The target is a metallopeptidase family protein from Actinomycetota. Its binding site is formed mostly by helices, together with neighbouring loops.

Target sequence: MRTEEFEEVIDRVLSELPPWVASLMDNVLIVAMDSPSPEDHKDAGREELLGEYVGVSLPDRAADYWGVLPDEIRLYRLAHLDLGLSRPETEEEIRRTLLHELGHYLGFSERRLHQLGWD

Starting design, a 90-residue minibinder: SRKGFLRFNGKTIEVPEENIRAYRVLEFIFGAPGESLPEAIERLKKKYPREEAKEILEDALEALEDFQRRSGKDLSEEIELIKKALEELS

In silico complex, binder last:
């Protein structure tokens, strides 16, 4: 699956969101990447990261918080390909990864995600 | 606590039973193509026994209330729909 095809799967998943959910997506960027950035992940032990949510803390959003930086969801193409799945299974895994990270964006506090077992 | 859903060494990590609750909430919120929130509520009530449907709605309610607090977006209509559905199931 090439980068363009990976992005098309992401776009398809997003296009299938309910309209009221889609209206909430204006402060998040969805980025396809080949692999995690070495600078952000120089610690050992993270080999097969499929996706990542990078959020801005709400306490850091003071009244003068200009041009609020969007939260970012990163999906890692090579990690998905390394699963060795069929094309349909890979597309479903991309969907599961994206929806999981959107869960972080939409309303699962760290405590709530832990209670639900998303860690 | 770790971020994201992790696949390791080309294998699907089995979903622990605690992750089943998260998947049910995600499927409710993210719905089906073109689905409205009232339609998602009806699908949920048809798919799951009463107590499970209540649990999913309670989990979704908490998530949406938290998102409203964190984002400042107005989800009052969505929250009220879910609260009404919970009252109907109580």
């Amino acid at each position: 699956m090439r980068t363009e095809e990976f992005e098309e799967v992401i776009d398809r998943v997003l296009s299938e969101l309910p309209p009221w959910v889609a209206s909430l997506m204006d402060n998040v960027l969805i980025v396809a990447m080949d692999s995690p950035s070495p600078e952000d992940h120089k610690d050992a032990g993270r080999e097969e990261l499929l996706g990542e949510y990078v959020g801005v803390s709400l306490p850091d959003r003071a009244a003068d918080y200009w041009g609020v930086l969007p939260d970012e969801i990163r999906l890692y193409r090579l990690a998905h390909l390394d699963l060795g799945l069929s094309r349909p299974e890979t597309e479903e895994e991309i969907r599961r990864t994206l929806l999981h990270e959107l869960g972080h964006y939409l309303g699962f506090s760290e405590r709530r995600l832990h209670q639900l077992g998303w860690d | 606590s770790r971020k994201g859903f992790l696949r390791f060494n080309g294998k699907t990590i089995e979903v622990p039973e605690e992750n089943i609750r998260a998947y049910r909430v995600l499927e409710f919120i993210f719905g089906a193509p073109g689905e409205s929130l009232p339609e998602a509520i009806e699908r949920l009530k048809k798919k799951y026994p009463r107590e499970e449907a209540k649990e999913i709605l309670e989990d979704a309610l908490e998530a949406l209330e938290d998102f409203q607090r964190r984002s400042g977006k107005d989800l009052s209509e969505e929250i009220e729909l879910i609260k009404k559905a919970l009252e109907e199931l109580s």

All structures and changes in binding described here come from computational prediction, with nothing measured experimentally.

## Round 1: R7E

Problem: What does R7E, in the binder's first strand, do?

Solution: It is predicted to be neutral, so the starting design remains the current lead. Arg7 lies against target Leu50 and forms a salt bridge with target Glu93, whereas Glu7 has no lasting contact. The binder shifts and its Asn9 gains a hydrogen bond to target Arg95, which may compensate.

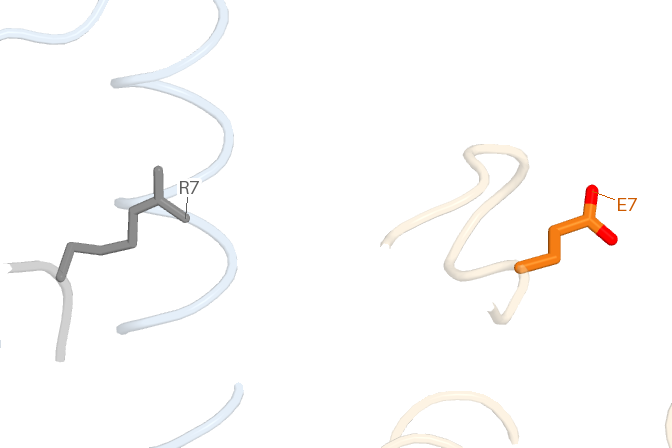
R7E, with the old binder overlaid on the new pose and no target residue near enough to draw; close-ups show old side chains gray, new ones orange and target residues blue. The close-ups each come from a single predicted structure, whose polar contacts are dashed; the text goes by what most predictions agree on, which may be fewer bonds.

## Round 2: N19T+F30L

Problem: How does N19T+F30L, in the first helix, fare?

Solution: It ranks worse and is dropped. Asn19 has no stable partner, but Phe30 nestles among target Leu17, Val21, Leu99 and Leu102. Leucine may underfill this hydrophobic pocket, though the variant cannot be placed reliably and neither substitution is tested alone.

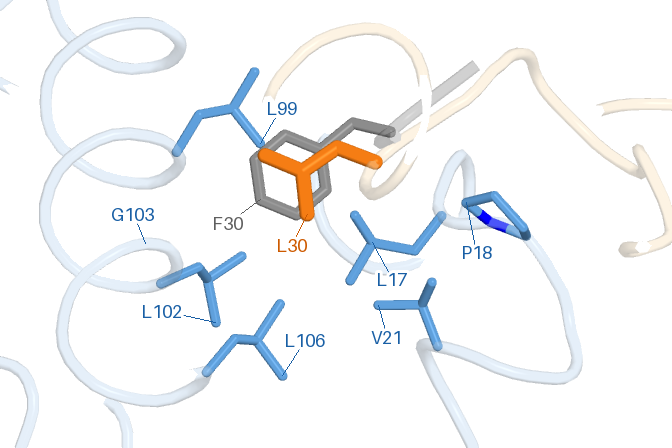
F30L beside target Leu17, Val21, Leu99 and Leu102.

## Round 3: F67M+S71D

Problem: What follows from F67M+S71D in the third helix?

Solution: The modelled interaction gets weaker, and the current lead stands. Phe67 rests on target Leu24, Tyr105 and Leu106, while Ser71 grazes target Leu58. The variant's placement is uncertain; losing the aromatic ring or putting a charge beside leucine could each be costly.

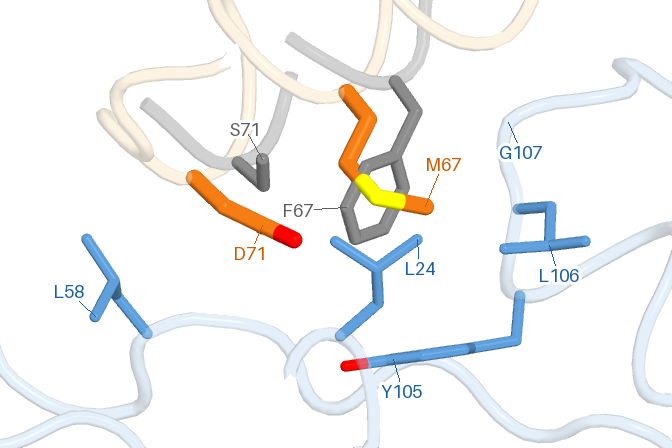
F67M+S71D near target Leu24, Leu58, Tyr105 and Leu106.

## Round 4: N19Q+A22L

Problem: How does the design respond to N19Q+A22L in the first helix?

Solution: The pair is predicted to boost binding and joins the current lead. Neither Asn19 nor Ala22 has a steady contact, but Gln19 reaches target Glu110, and Leu22 meets target Phe108 and Glu110. The longer side chains probably cover more surface. As the pose shifts, binder Ile29 also reaches target Phe108, and binder Asn9 hydrogen-bonds to target Glu92.

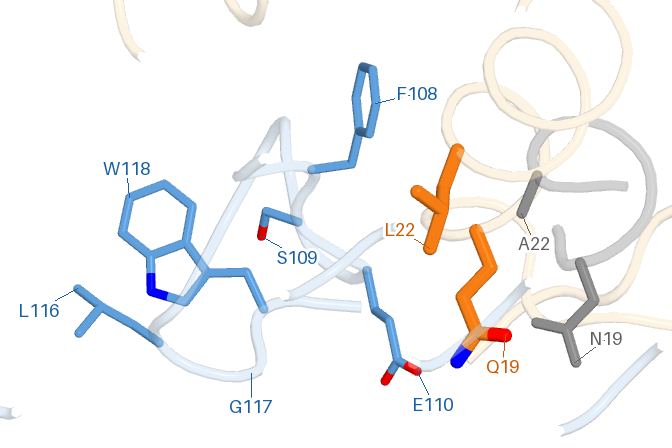
N19Q+A22L near target Phe108, Ser109 and Glu110.

## Round 5: F30E+R70K

Problem: What is the effect of F30E+R70K, in the first and third helices?

Solution: The variant ranks far worse and is discarded. In the current lead, Phe30 occupies its pocket, now including target Leu106, and Arg70 hydrogen-bonds to that leucine's backbone. No dependable pose emerges afterwards, but burying a charged glutamate among hydrophobic side chains is a likely penalty.

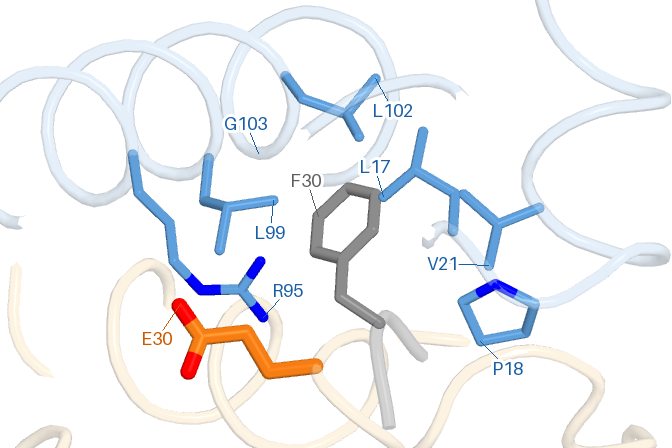
F30E amid target Leu17, Val21, Leu99 and Leu102.

## Round 6: I29V

Problem: What happens with I29V in the first helix?

Solution: The modelled interaction gets stronger, and Val29 is kept. Like isoleucine, it touches target Trp20 and Phe108, so its own contacts do not explain the gain. Trimming a methyl group may let the helix settle: binder Arg21 now hydrogen-bonds to the backbone of target Leu113, and binder Leu22 and Leu26 reach target His100 and Leu99, respectively.

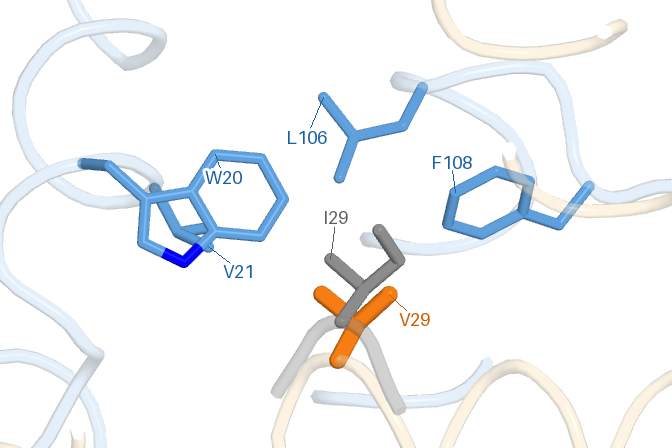
I29V with target Trp20, Val21, Leu106 and Phe108.

## Round 7: P33E

Problem: How does P33E, in the loop after the first helix, compare?

Solution: It ranks about the same and is not adopted. Both proline and glutamate lean on target Glu16. The new residue brings like charges together, but any repulsion appears small or offset by nearby adjustments.

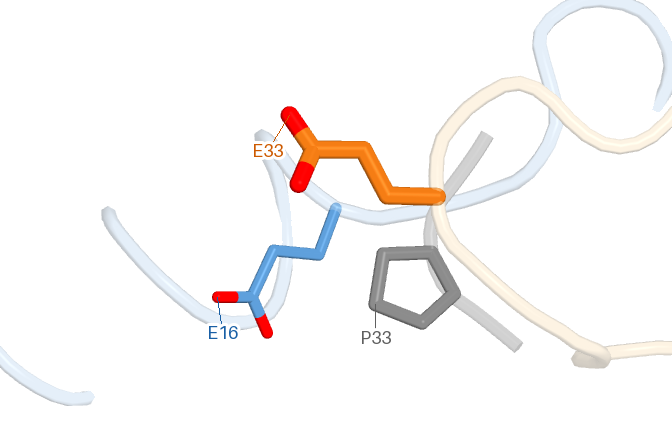
P33E next to target Glu16.

## Round 8: N9F+R70K

Problem: What comes of N9F+R70K, in a loop and the third helix?

Solution: This pair is predicted to be beneficial and is carried forward. Asn9's hydrogen bond to target Arg95 gives way to packing by Phe9, whose ring may suit arginine's flat, charged group. Position 70 is peripheral before and after. Elsewhere, binder Glu62 gains a salt bridge with target Arg112. Neither substitution earns sole credit, but tolerance of Lys70 here points to F30E as the trouble in round 5.

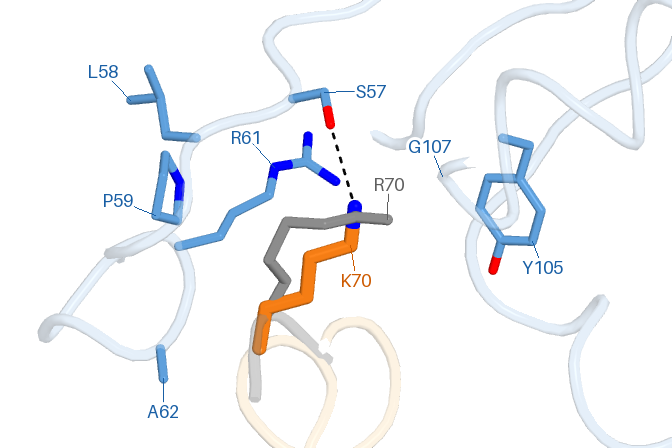
R70K near target Leu58, Pro59, Tyr105 and Gly107.

## Round 9: F8R

Problem: What does F8R change in the first strand?

Solution: Predicted binding is essentially unchanged, so Phe8 stays. Both side chains lie along target Arg96. Arg8 adds a salt bridge with target Glu93 but also puts positive charge beside Arg96, and these effects may cancel.

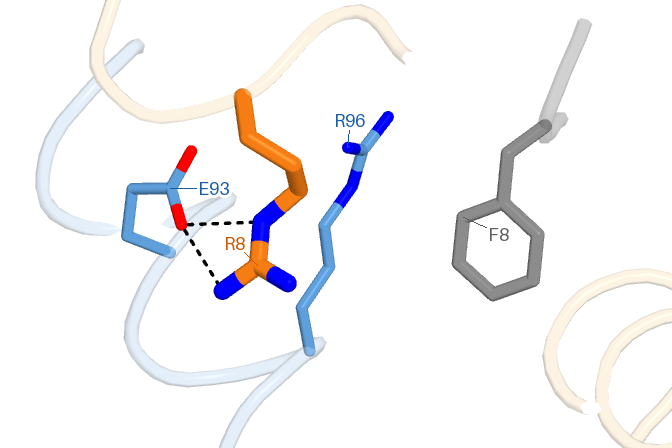
F8R with target Glu93 and Arg96, the old binder overlaid on the new pose.

## Round 10: L22I+L75A

Problem: Where does L22I+L75A, in the first helix and the loop after the third, rank?

Solution: It ranks far worse, leaving the current lead in place. Leu22 touches target His100, Phe108, Glu110 and Leu113, while Ile22 retains only Phe108. Ala75 scarcely reaches target Leu24, which Leu75 covers. Binder Arg21 also loses its hydrogen bond to target Leu113. Both the altered branching and the shortening plausibly loosen the fit.

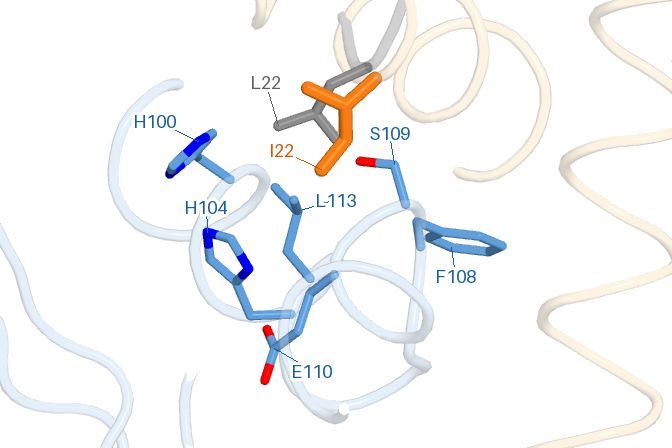
L22I among target His100, Phe108, Glu110 and Leu113.

## Round 11: L26F+F30L

Problem: What if L26F+F30L swaps two side chains along the first helix?

Solution: The swap is predicted to diminish binding sharply and is rejected. Leu26 contacts target Leu99 and His100, whereas Phe26 meets target Gly103. Of the pocket around Phe30, Leu30 keeps only target Leu99, and the binder shifts. As in round 2, leucine seems a poor filler there, and a ring one turn away does not appear to replace Phe30.

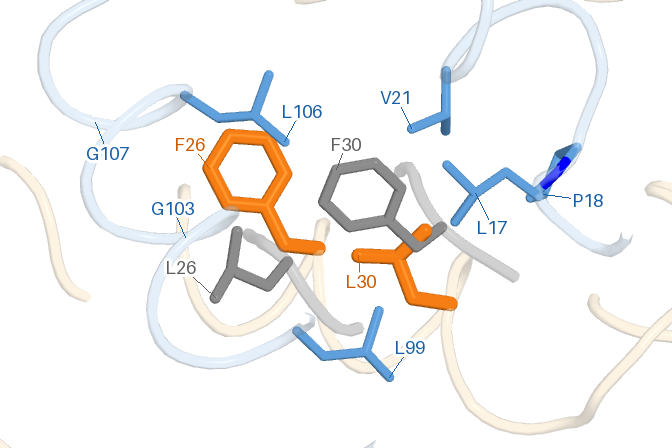
L26F+F30L near target Leu17, Val21, Leu99 and Gly103.

## Round 12: A32F+P33E

Problem: How does A32F+P33E, in the loop after the first helix, fare?

Solution: It ranks better and becomes the current lead. Ala32 skims target Glu16 and Pro33 rests against it; afterwards Phe32 has no persistent contact and Glu33 sits near that like charge. Target Trp20 trades binder Leu37 for binder Leu75. These contacts leave the gain unexplained, although the neutral result for P33E in round 7 suggests that Phe32 or the combination matters.

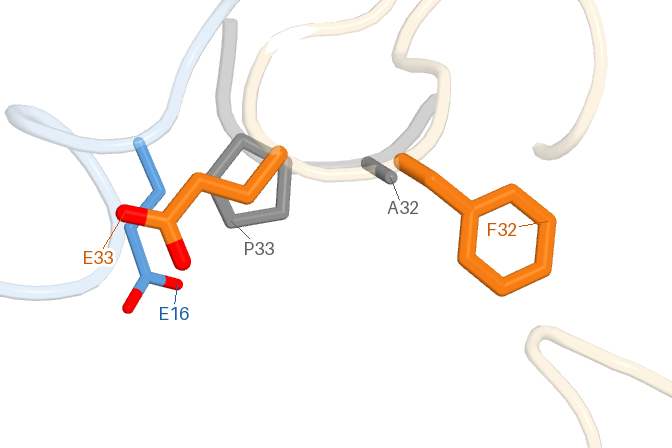
A32F+P33E beside target Glu16.

## Round 13: F8V+L37R

Problem: What results from F8V+L37R, in the first strand and second helix?

Solution: The modelled interaction gets much weaker, and neither is kept. Phe8 lies on target Arg96, and Leu37 just brushes target Trp20. Valine may lose that packing, or arginine may disturb the binder's own fold, but without a trustworthy pose both ideas are tentative.

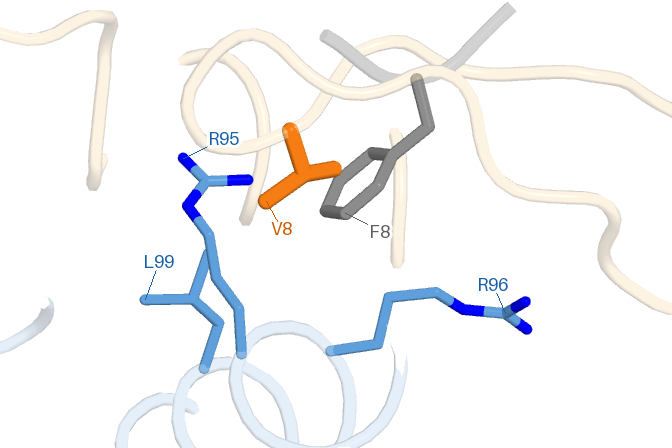
F8V with target Arg95, Arg96 and Leu99, the variant overlaid on the earlier pose.

## Round 14: F67L+K70L

Problem: What does F67L+K70L do in the third helix?

Solution: It is predicted to be strongly deleterious and is set aside. Phe67 spans target Leu24, Tyr105 and Leu106, while Leu67 holds only Leu106. Leu70 finds target Pro59 where Lys70 has no steady partner, but the binder moves and sheds contacts elsewhere. Together with round 3, this suggests that position 67 needs a broad ring.

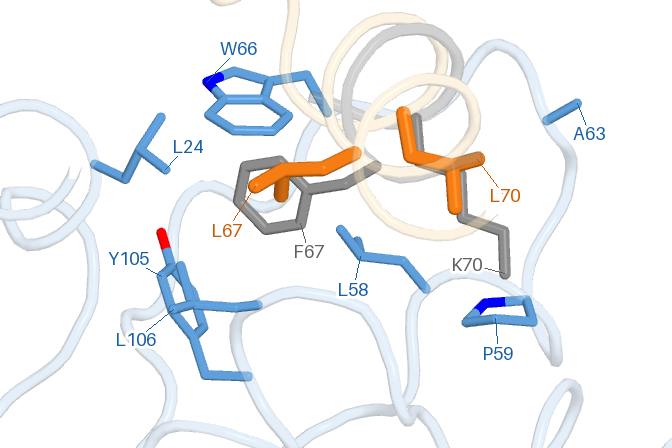
F67L+K70L near target Leu24, Pro59, Tyr105 and Leu106.

## Round 15: E14I+K73H

Problem: How does E14I+K73H, in the second strand and a loop, compare?

Solution: The pair is predicted to be neutral, and the current lead is retained. Position 14 hardly reaches target Arg96 either way. His73 preserves Lys73's contact with target Leu24 and replaces its salt bridge to target Asp26 with a hydrogen bond, apparently a fair exchange.

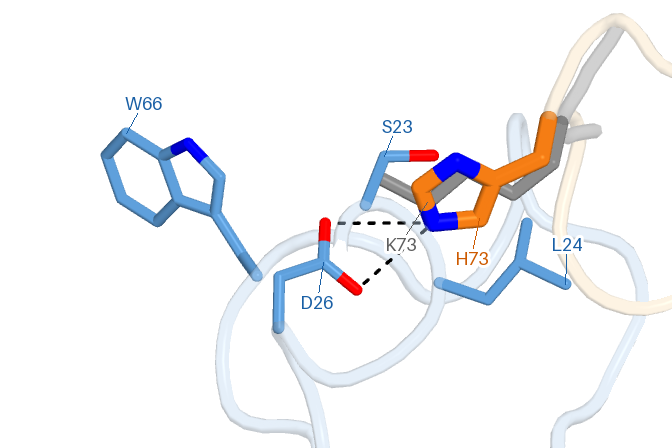
K73H beside target Leu24 and Asp26.

## Round 16: E35Y+L75I

Problem: What follows from the loop substitutions E35Y+L75I?

Solution: The design ranks far worse and goes no further. Glu35 has no regular contact, and Tyr35 only grazes target Pro18 and Trp20. Leu75 touches target Trp20 and Leu24, but Ile75 keeps just Leu24. Leucine's shape may matter here, consistent with round 10, though neither round isolates it.

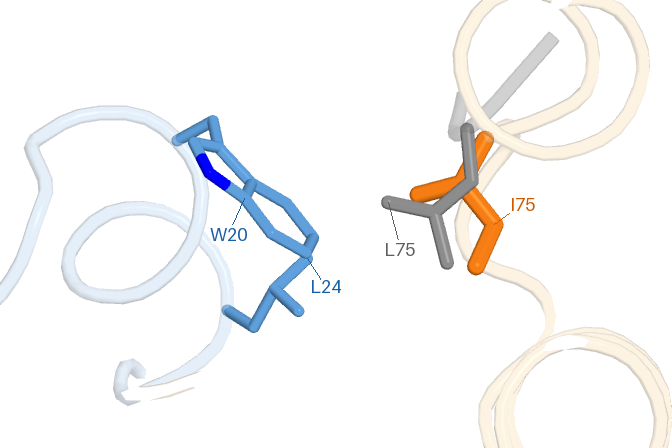
L75I with target Trp20 and Leu24.

## Round 17: E78I

Problem: What is the effect of E78I in the fourth helix?

Solution: It is predicted to diminish binding, so Glu78 remains. Both residues lie against target Trp20, but that ring now loses binder Leu75 and gains binder Leu37, while binder Phe8 leaves target Arg96. The branched side chain may disturb neighbouring packing despite being more hydrophobic.

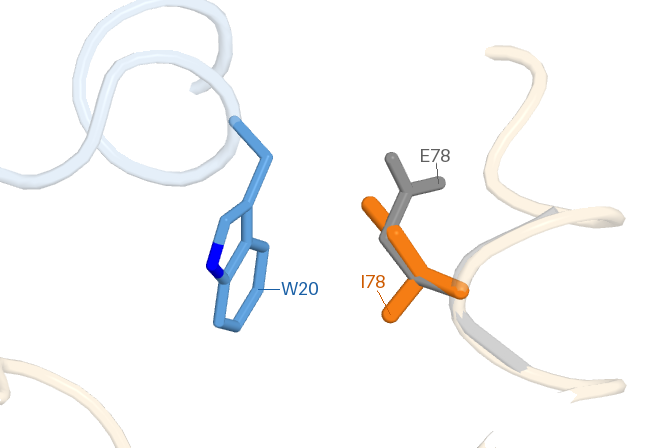
E78I against target Trp20.

## The final design

The overall best comes from round 12 and ranks far better than the start, with a confidently predicted interface. It carries N9F+N19Q+A22L+I29V+A32F+P33E+R70K.

Final sequence: SRKGFLRFFGKTIEVPEEQIRLYRVLEFVFGFEGESLPEAIERLKKKYPREEAKEILEDALEALEDFQRKSGKDLSEEIELIKKALEELS

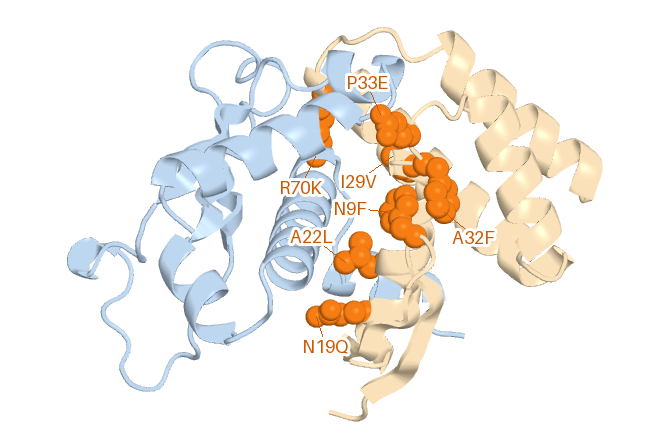
The final complex, with the target pale blue, the binder pale orange and side chains that differ from the start as orange spheres.

## What this target wants

The predictions favor a hydrophobic centre with aromatic anchors. Binder Phe30 fills the pocket of target Leu17, Val21, Leu99, Leu102 and Leu106, and binder Phe67 covers target Leu24, Tyr105 and Leu106. Around them, shape appears to count: leucine at binder position 22 against target Phe108 and Leu113, compact valine at 29 between target Trp20 and Phe108, and leucine at 75 over target Trp20 and Leu24.

At the rim, the favored design lays Phe8 and Phe9 against target Arg96 and Arg95. Its Arg21 hydrogen-bonds to the backbone of target Leu113, and its Lys11, Glu62 and Lys73 pair with target Glu92, Arg112 and Asp26, respectively. Charge changes at binder positions 7, 8, 33 and 73 appear tolerated.

The predictions argue against shrinking either anchor, putting charge in the hydrophobic pocket, or using isoleucine at binder positions 22, 75 or 78. Apart from position 78, these cautions are inferred from paired substitutions.